Mutating an antibody Fv against the S1 motif domain of RRP5

The target was the S1 motif domain of the Arabidopsis thaliana rRNA biogenesis protein RRP5: GMVTKAKVISVDTFGAIVQFSGGLKAMCPLRHMSEFEVTKPRKKFKVGAELVFRVLGCKSKRITVTYK

The starting binder was an antibody Fv: VH: QVQLVESGGGVVRPGRSLRLSCAASGFTFSSHAMNWVRQAPGKGLEWVAYISPDGKEIYYRDSVKGRFTISRDDSKNTLYLQMNSLRTEDTAVYYCARSRAGLNKEFSPFNFMEVWGLGTTVTVSS VL: DIVMTQSPLSLSVTPGEPASISCRSSQSLEYEDFLIILDWYLQKPGHSPQLLIYLDMYRFSGVPDRFSGSGSGTEYTLKISRVEAEDVGVYYCMQSLQYPLTFGQGTKLEIK

Folding the sequences together gives this model.
């Protein structure tokens, strides 16, 4: 549930990879980029943008976040 | 509503040709990558071919290279597989599958096949 | 080619009990030291395959939360926390890190 800023470092068809200020990376799955279907993810998130995410959890050493 | 329906399967002798079609509906066909995946009787899944949304990137499994041609006609929302010089080991149910292609250009397919067709059966026997 | 090896090839589970299916790759499926480019599919008897899990751990739309995936290095696991009758079928792992795309040989799940 933690809410924090992260920088978008990569956007692809699966979603986005973002990075926190401490250097840790997280994955924002496509379905978590918007309340609505995302057909053009690179238009939704721009590489380099700082956005606010909520942390959903950590599994397989991967942090997952949501922009919803 | 999102639907893929294959057709064109049949029984043929070795060395002959078949053309499979996959009719797509319920989504913007031109914005998705497409795959053919086959399954021999009683066996597992085997990827056959891929075509990118713009049709510019095409890949085949080695055993079908030079014999099979994947293509798409976006005006007809249809994916094709032209199968020439058929062999008995090509006997299988053939599925078309919609996937998401990777957006980064340095390499990776990032294909997960989110929508599958019903399958069409190809039997190659003498 | 990346070889995908599943185990077990068959398992029989009492309804309500957990199940675990393993998949091993002949080389790492890790991309950018972060993502694992491995997907799981279920083919129910008489049906086309359907996507369950993508990128090792993310459930596809409509997939019940009793299904979960995890893994690291070259070892990946699909778990079903409580098996139901509708879960019967053949489970396949697949890598899409590089061409040719390759599947494991399948794991048949049956109900006791």
């Amino acid at each position: 549930g933690m809410v924090t800023k992260a920088k978008v470092i990569s956007v692809d068809t699966f979603g986005a990879i973002v990075q926190f200020s401490g250097g840790l990376k997280a994955m924002c799955p496509l379905r978590h980029m918007s309340e609505f279907e995302v057909t053009k993810p690179r238009k939704k998130f721009k590489v380099g943008a700082e956005l606010v995410f909520r942390v959903l959890g950590c599994k397989s050493k991967r942090i997952t976040v949501t922009y919803k | 509503q999102v639907q893929l329906v294959e057709s064109g399967g049949g029984v043929v002798r070795p060395g002959r040709s078949l053309r499979l079609s996959c009719a797509a509906s319920g989504f913007t066909f031109s914005s998705h990558a497409m795959n053919w995946v086959r399954q021999a009787p009683g066996k597992g899944l085997e990827w056959v071919a891929y075509i990118s949304p713009d049709g510019k990137e095409i890949y085949y499994r080695d055993s079908v290279k030079g014999r099979f041609t994947i293509s798409r006609d976006d005006s007809k929302n249809t994916l094709y597989l032209q199968m020439n010089s058929l062999r008995t080991e090509d006997t299988a149910v053939y599925y078309c599958a919609r996937s998401r292609a990777g957006l980064n250009k340095e390499f990776s397919p990032f294909n997960f096949m989110e929508v599958w067709g019903l399958g069409t059966t190809v039997t190659v026997s003498s | 080619d990346i070889v995908m090896t599943q185990s077990p090839l068959s398992l029989s589970v009492t309804p309500g009990e957990p199940a675990s299916i393993s998949c091993r790759s002949s080389q790492s499926l890790e991309y950018e030291d972060f993502l694992i480019i491995l997907d799981w599919y279920l083919q129910k008897p008489g049906h086309s395959p359907q996507l369950l899990i993508y990128l090792d751990m993310y459930r596809f739309s409509g997939v019940p939360d009793r299904f979960s995936g995890s893994g690291s290095g070259t070892e990946y696991t699909l778990k079903i926390s409580r098996v139901e009758a509708e879960d019967v079928g053949v489970y396949y792992c697949m890598q899409s890190l590089q061409y040719p795309l390759t599947f494991g040989q399948g794991t048949k799940l049956e109900i006791k």

We call the binder's heavy and light chains HC and LC, numbering each sequentially rather than by an antibody scheme. At one side of the site, the third HC loop met the target's Asp12, Thr13, Phe14 and Arg42. The first and second LC loops extended from target Phe14 across Ile17, Met27 and Pro29, a nonpolar patch bordered by Lys25, Lys59 and Arg62.

All structures and effects on binding here were computed, not measured. Each mutant was made from, and compared with, the best design so far, which we call the reference.

We began with HC asparagine 104 to arginine and HC phenylalanine 110 to asparagine. Asn104 had grazed target Asp12, while Phe110 lay against target Asp12 and Phe14. Incorporating both was predicted to leave affinity about the same, so the reference stayed. HC Asn110 hydrogen-bonded to the target's Asp12, Thr13 and Phe14 backbone, but HC Arg104 sat near the similarly charged target Arg42. Gain and repulsion may have cancelled.

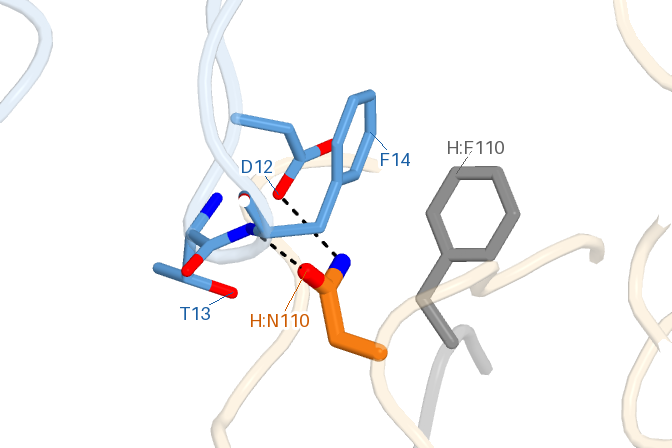
HC phenylalanine 110 to asparagine, with the old side chain gray, the new one orange, and target Asp12, Thr13 and Phe14 blue. Throughout, dashed lines are the polar contacts of just the one model drawn; the text counts only contacts that most of the models share.

Next came LC phenylalanine 34 to glutamate. The ring had rested on target Ile17, Lys25, Ala26, Met27 and Arg62. The mutation weakened predicted binding and was dropped. No reliable pose emerged, but a carboxylate probably suited this largely nonpolar surface poorly, despite the positive charges nearby.

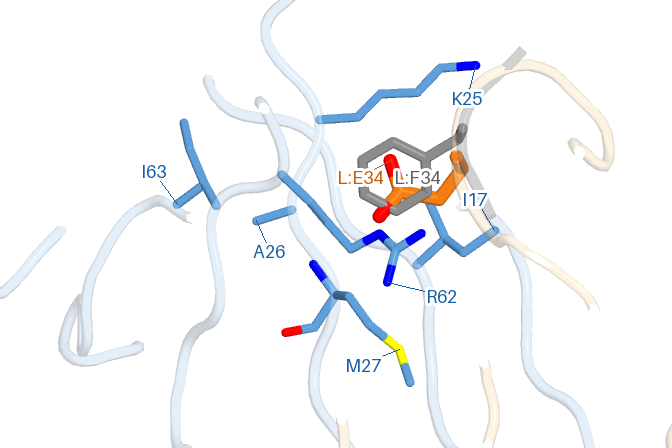
LC phenylalanine 34 to glutamate, with target Ile17, Lys25, Met27 and Arg62.

Another mutant changed that same LC phenylalanine 34 to methionine, along with LC leucine 55 to glutamate. The leucine had touched target Phe14 and made a backbone hydrogen bond to target Arg62. Following these mutations, the modelled complex was less stable. Its geometry was uncertain, and either losing the ring or putting a charge beside target Phe14 could have been responsible.

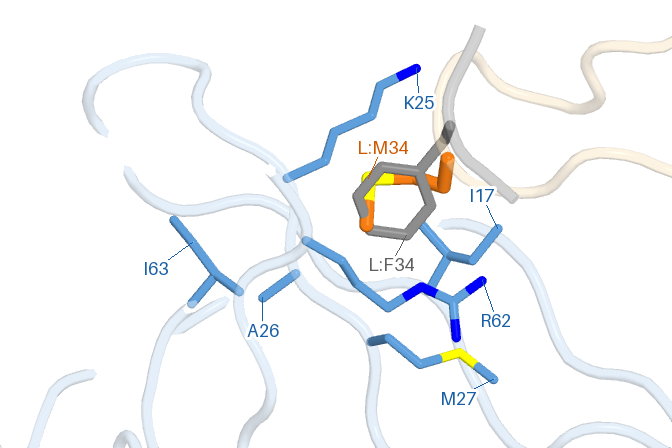
LC phenylalanine 34 to methionine, with target Ile17, Lys25, Met27 and Arg62.

Then came HC phenylalanine 110 to isoleucine, replacing the ring against target Asp12 and Phe14. This yielded a tighter predicted binder, which became the reference. HC Ile110 kept the Phe14 contact, and the pose shifted. HC Arg100 and Ala101 moved from target Thr13 to Asp12, forming a salt bridge and a backbone hydrogen bond respectively, while HC Leu103 lost its bond to that aspartate. The compact, branched side chain may have let the loop settle more favorably.

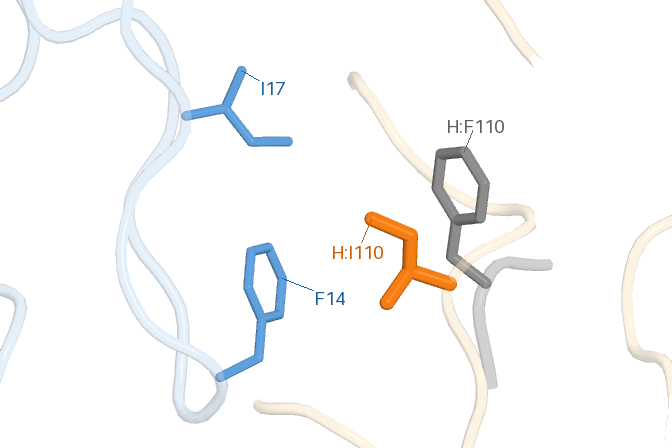
HC phenylalanine 110 to isoleucine, with target Phe14 and Ile17.

The next mutant combined HC histidine 32 to asparagine with HC isoleucine 110 to methionine. The histidine had brushed target Thr13, and the isoleucine lay on target Phe14. Incorporating the pair was expected to reduce affinity. HC Asn32 made no lasting contact, and although HC Met110 still reached Phe14, the pose moved and HC Arg100 lost its salt bridge. That loss may have mattered, but neither mutation was tested alone.

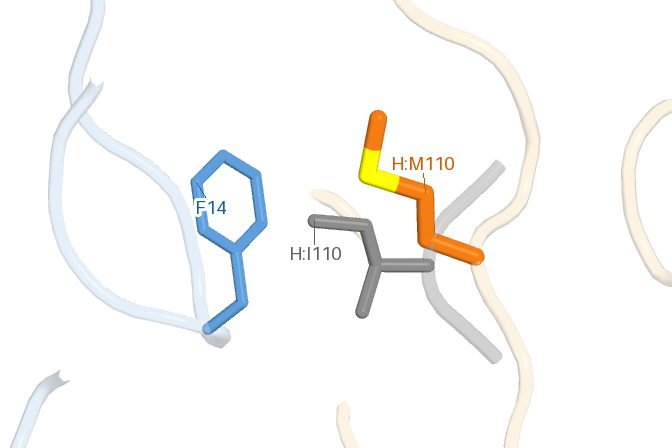
HC isoleucine 110 to methionine, with target Phe14.

HC phenylalanine 112 to serine changed another neighbor of target Phe14. It weakened computed binding. The mutant could not be placed with confidence, though a small polar side chain presumably left the target's ring less well covered.

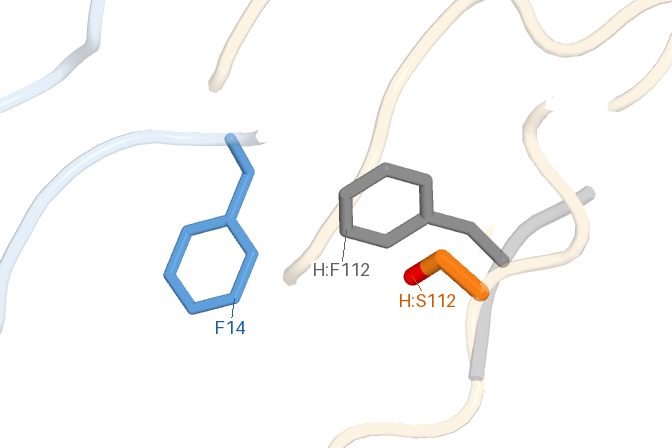
HC phenylalanine 112 to serine, with target Phe14.

We turned to HC alanine 101 to glutamate, where the backbone had hydrogen-bonded to target Asp12. Following this mutation, the modelled complex was about equally stable, and the reference kept its alanine. The glutamate preserved the backbone bond and formed a salt bridge with target Arg42, but its closeness to the negative Asp12 probably offset the benefit.

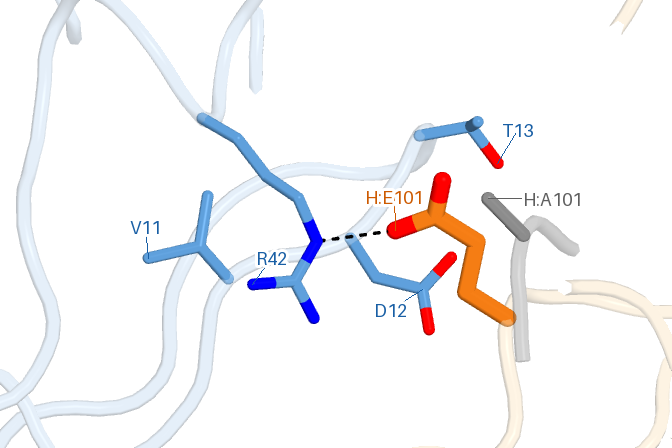
HC alanine 101 to glutamate, with target Asp12, Thr13 and Arg42.

HC isoleucine 110 to leucine swapped one isomer for another against target Phe14. It yielded a looser predicted binder. Leucine touched the same ring, so the contacts did not explain the difference, although the position of the branch may have affected the fit.

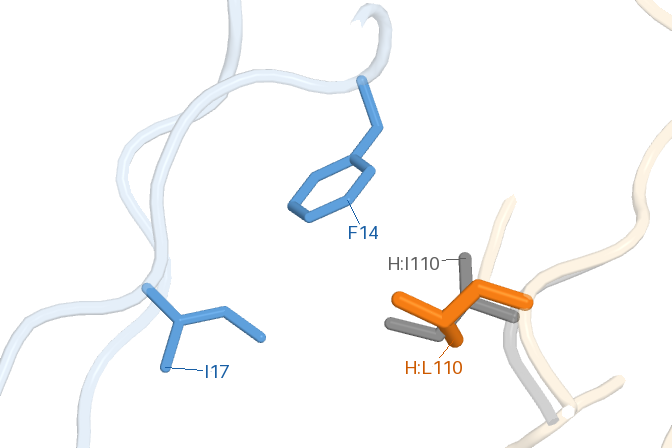
HC isoleucine 110 to leucine, with target Phe14 and Ile17.

LC glutamate 32 to histidine came together with LC phenylalanine 34 to isoleucine. The glutamate had formed a salt bridge with target Lys25, and the ring had covered target Ile17, Lys25 and Ala26. Incorporating both was predicted to reduce affinity. LC His32 touched Ile17 and made a backbone hydrogen bond to Lys25, while LC Ile34 kept the ring's partners and added target Arg62. However, the pose shifted, and the salt bridges to target Lys25 and Asp12 were both gone, perhaps outweighing the new contacts.

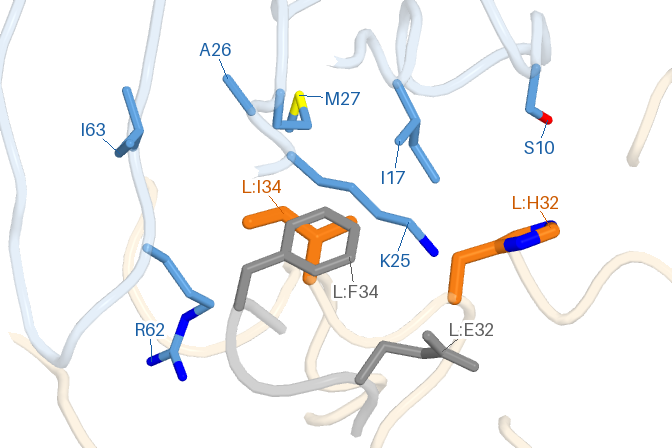
LC phenylalanine 34 to isoleucine and glutamate 32 to histidine, with target Ile17, Lys25, Ala26 and Arg62.

Next we had LC phenylalanine 34 to tyrosine with LC tyrosine 58 to arginine. Phe34 had covered target Ile17, Lys25 and Ala26, while Tyr58 lay across target Met27, Pro29 and Thr64, hydrogen-bonding to the threonine. The pair greatly weakened predicted binding. There was no dependable pose to inspect, and either the added hydroxyl or the exchange of a ring for a positive charge might have disturbed the packing.

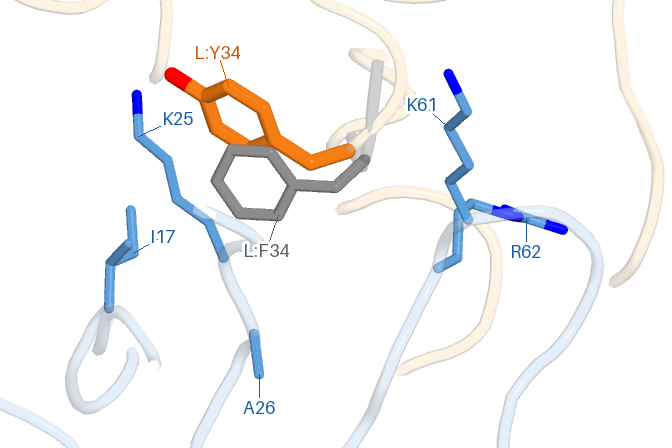
LC phenylalanine 34 to tyrosine, with target Ile17, Lys25, Ala26 and Arg62.

LC aspartate 56 to tyrosine replaced the salt-bridge partner of target Arg62. Following this mutation, the modelled complex was far less stable. Its arrangement was unresolved, but the lost charge pairing and the extra bulk were both plausible causes.

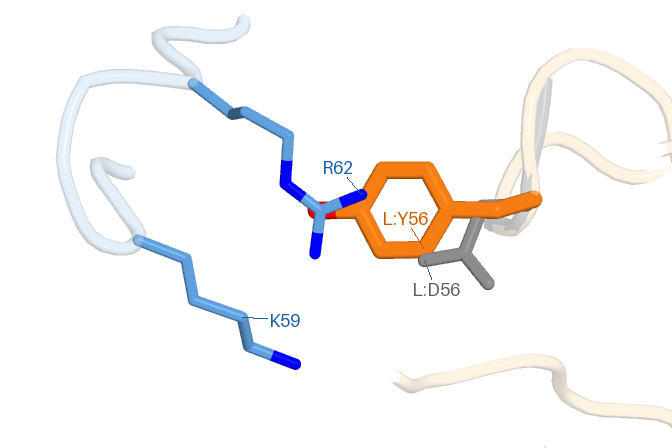
LC aspartate 56 to tyrosine, with target Lys59 and Arg62.

HC glycine 102 to serine altered a residue that had only skimmed target Asp12. It yielded a tighter predicted binder and joined HC Ile110 in the reference. The serine itself made just glancing contact with target Asp12 and Thr13. Around it, HC Arg100 and Ala101 gained hydrogen bonds to Thr13 while giving up some contact with Asp12, and HC Leu103 regained its backbone bond to that aspartate. Serine, being less flexible than glycine, may have steadied the loop, enough to outweigh the loss of the salt bridge between LC Glu32 and target Lys25.

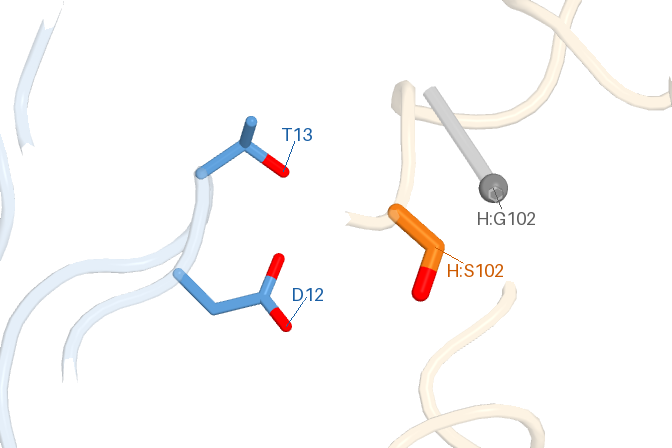
HC glycine 102 to serine, with target Asp12 and Thr13.

Then came LC tyrosine 58 to serine, at the ring spanning target Met27, Pro29 and Thr64. Incorporating it was expected to reduce affinity sharply. No trustworthy pose was found, but serine, though it retained a hydroxyl, was probably too short to cover that surface.

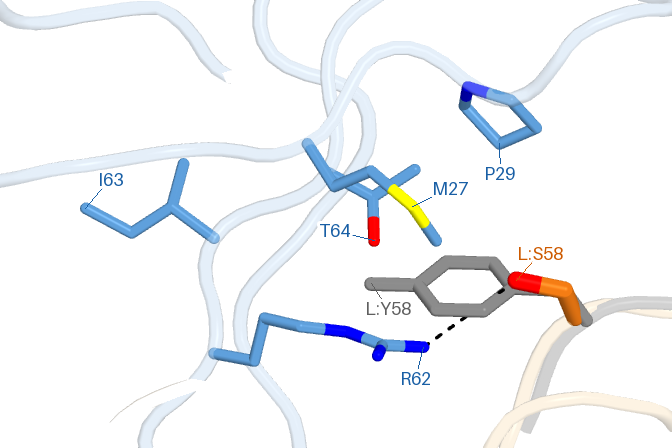
LC tyrosine 58 to serine, with target Met27, Pro29 and Thr64.

Another mutant paired HC isoleucine 110 to leucine, at target Phe14, with LC tyrosine 58 to valine, at target Met27, Pro29 and Thr64. These mutations severely weakened computed binding, and the pose was uncertain. Leucine alone had cost less in an earlier reference, suggesting that valine added to the damage despite being nonpolar.

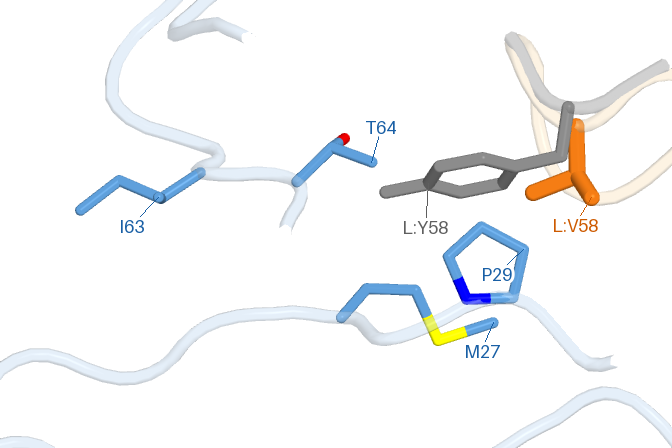
LC tyrosine 58 to valine, with target Met27, Pro29 and Thr64.

LC tyrosine 58 to glutamine put a flexible amide in place of that same ring. Following this mutation, the predicted complex was far less stable. Glutamine reached target Met27 but neither Pro29 nor Thr64, and across the site HC Arg100 lost its salt bridge to target Asp12. The tyrosine's broad, flat face seemed hard to replace.

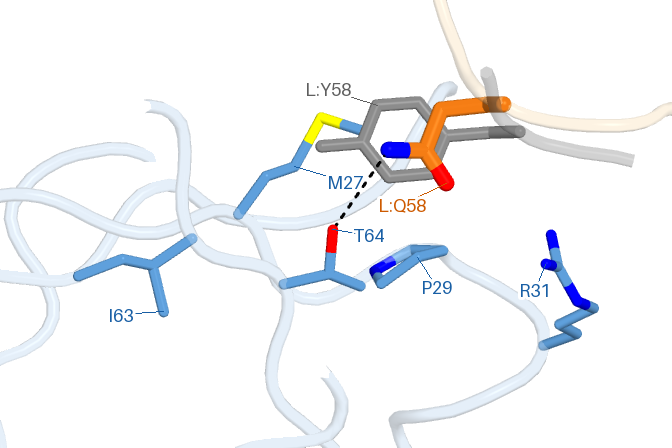
LC tyrosine 58 to glutamine, with target Met27, Pro29 and Thr64.

We moved to HC leucine 103 to valine. Leucine had nestled against target Asp12, Thr13 and Arg42, with backbone hydrogen bonds to Asp12 and Arg42. The mutation yielded a looser predicted binder. Valine retained only the packing against Arg42, and neighboring HC residues lost hydrogen bonds to target Val11 and Thr13. The shorter side chain probably seated the loop less well, even though HC Glu106 gained a salt bridge with target Lys25.

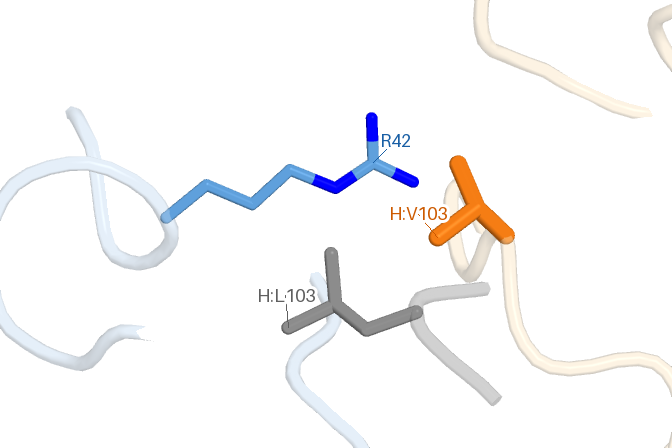
HC leucine 103 to valine, with target Arg42.

HC alanine 101 to lysine came with LC arginine 59 to glutamine. The alanine's backbone had bonded to target Thr13, and the arginine had sat near target Arg31. Incorporating both was predicted to boost affinity, and this mutant became the reference. HC Lys101 kept the backbone bond, LC Gln59 lay against and hydrogen-bonded to Arg31, and LC Asp65 gained a salt bridge with it, although LC Tyr58 lost its hydrogen bond to target Thr64. Relief of repulsion between the arginines was a likely reason, but the two mutations were never separated.

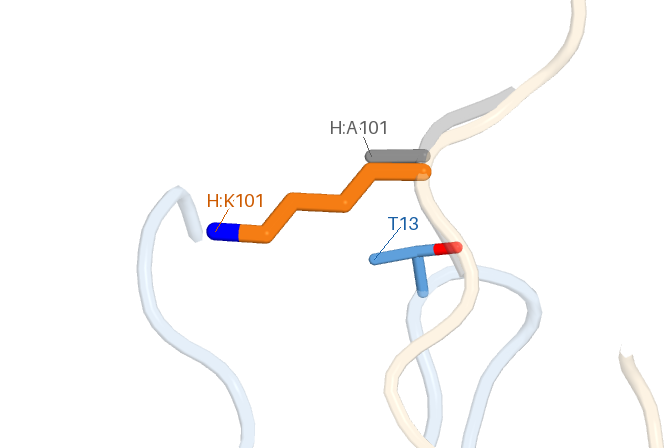
HC alanine 101 to lysine, with target Thr13.

That mutant was the best design overall, and was predicted to bind far better than the start: VH: QVQLVESGGGVVRPGRSLRLSCAASGFTFSSHAMNWVRQAPGKGLEWVAYISPDGKEIYYRDSVKGRFTISRDDSKNTLYLQMNSLRTEDTAVYYCARSRKSLNKEFSPINFMEVWGLGTTVTVSS VL: DIVMTQSPLSLSVTPGEPASISCRSSQSLEYEDFLIILDWYLQKPGHSPQLLIYLDMYQFSGVPDRFSGSGSGTEYTLKISRVEAEDVGVYYCMQSLQYPLTFGQGTKLEIK

It carried HC alanine 101 to lysine, HC glycine 102 to serine, HC phenylalanine 110 to isoleucine and LC arginine 59 to glutamine.

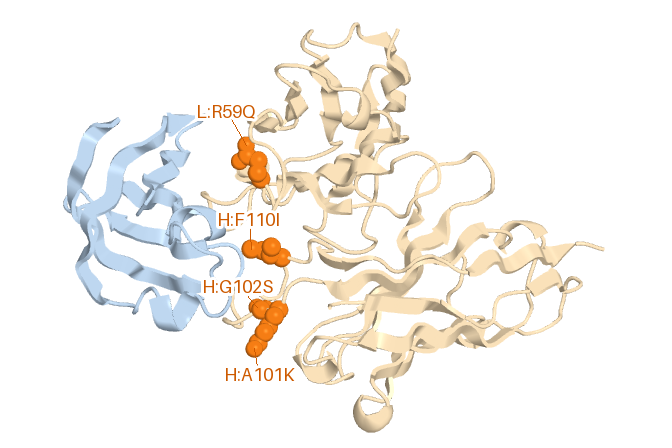
The final complex, with the target pale blue, the binder pale orange and side chains that differ from the start as orange spheres.

So what did this target want? Around its Phe14, the predictions favored closely fitting nonpolar side chains, with phenylalanine at HC 112 and isoleucine over leucine or phenylalanine at HC 110. Along its Asp12 and Thr13, they favored a hydrogen-bonding loop with HC Arg100 supplying the opposite charge, serine over glycine at HC 102, and leucine's reach at HC 103. HC 101, which bound through its backbone, tolerated varied side chains.

Over the target's Ile17, Met27 and Pro29, the predictions favored the aromatic rings of LC Phe34 and Tyr58, the tyrosine apparently more for its packing than its hydrogen bond. They also favored an acid at LC 56 facing target Arg62 and, less certainly, a neutral polar residue at LC 59 facing target Arg31. They argued against shrinking those rings or replacing them with charges, against removing that acid, and probably against setting like charges side by side.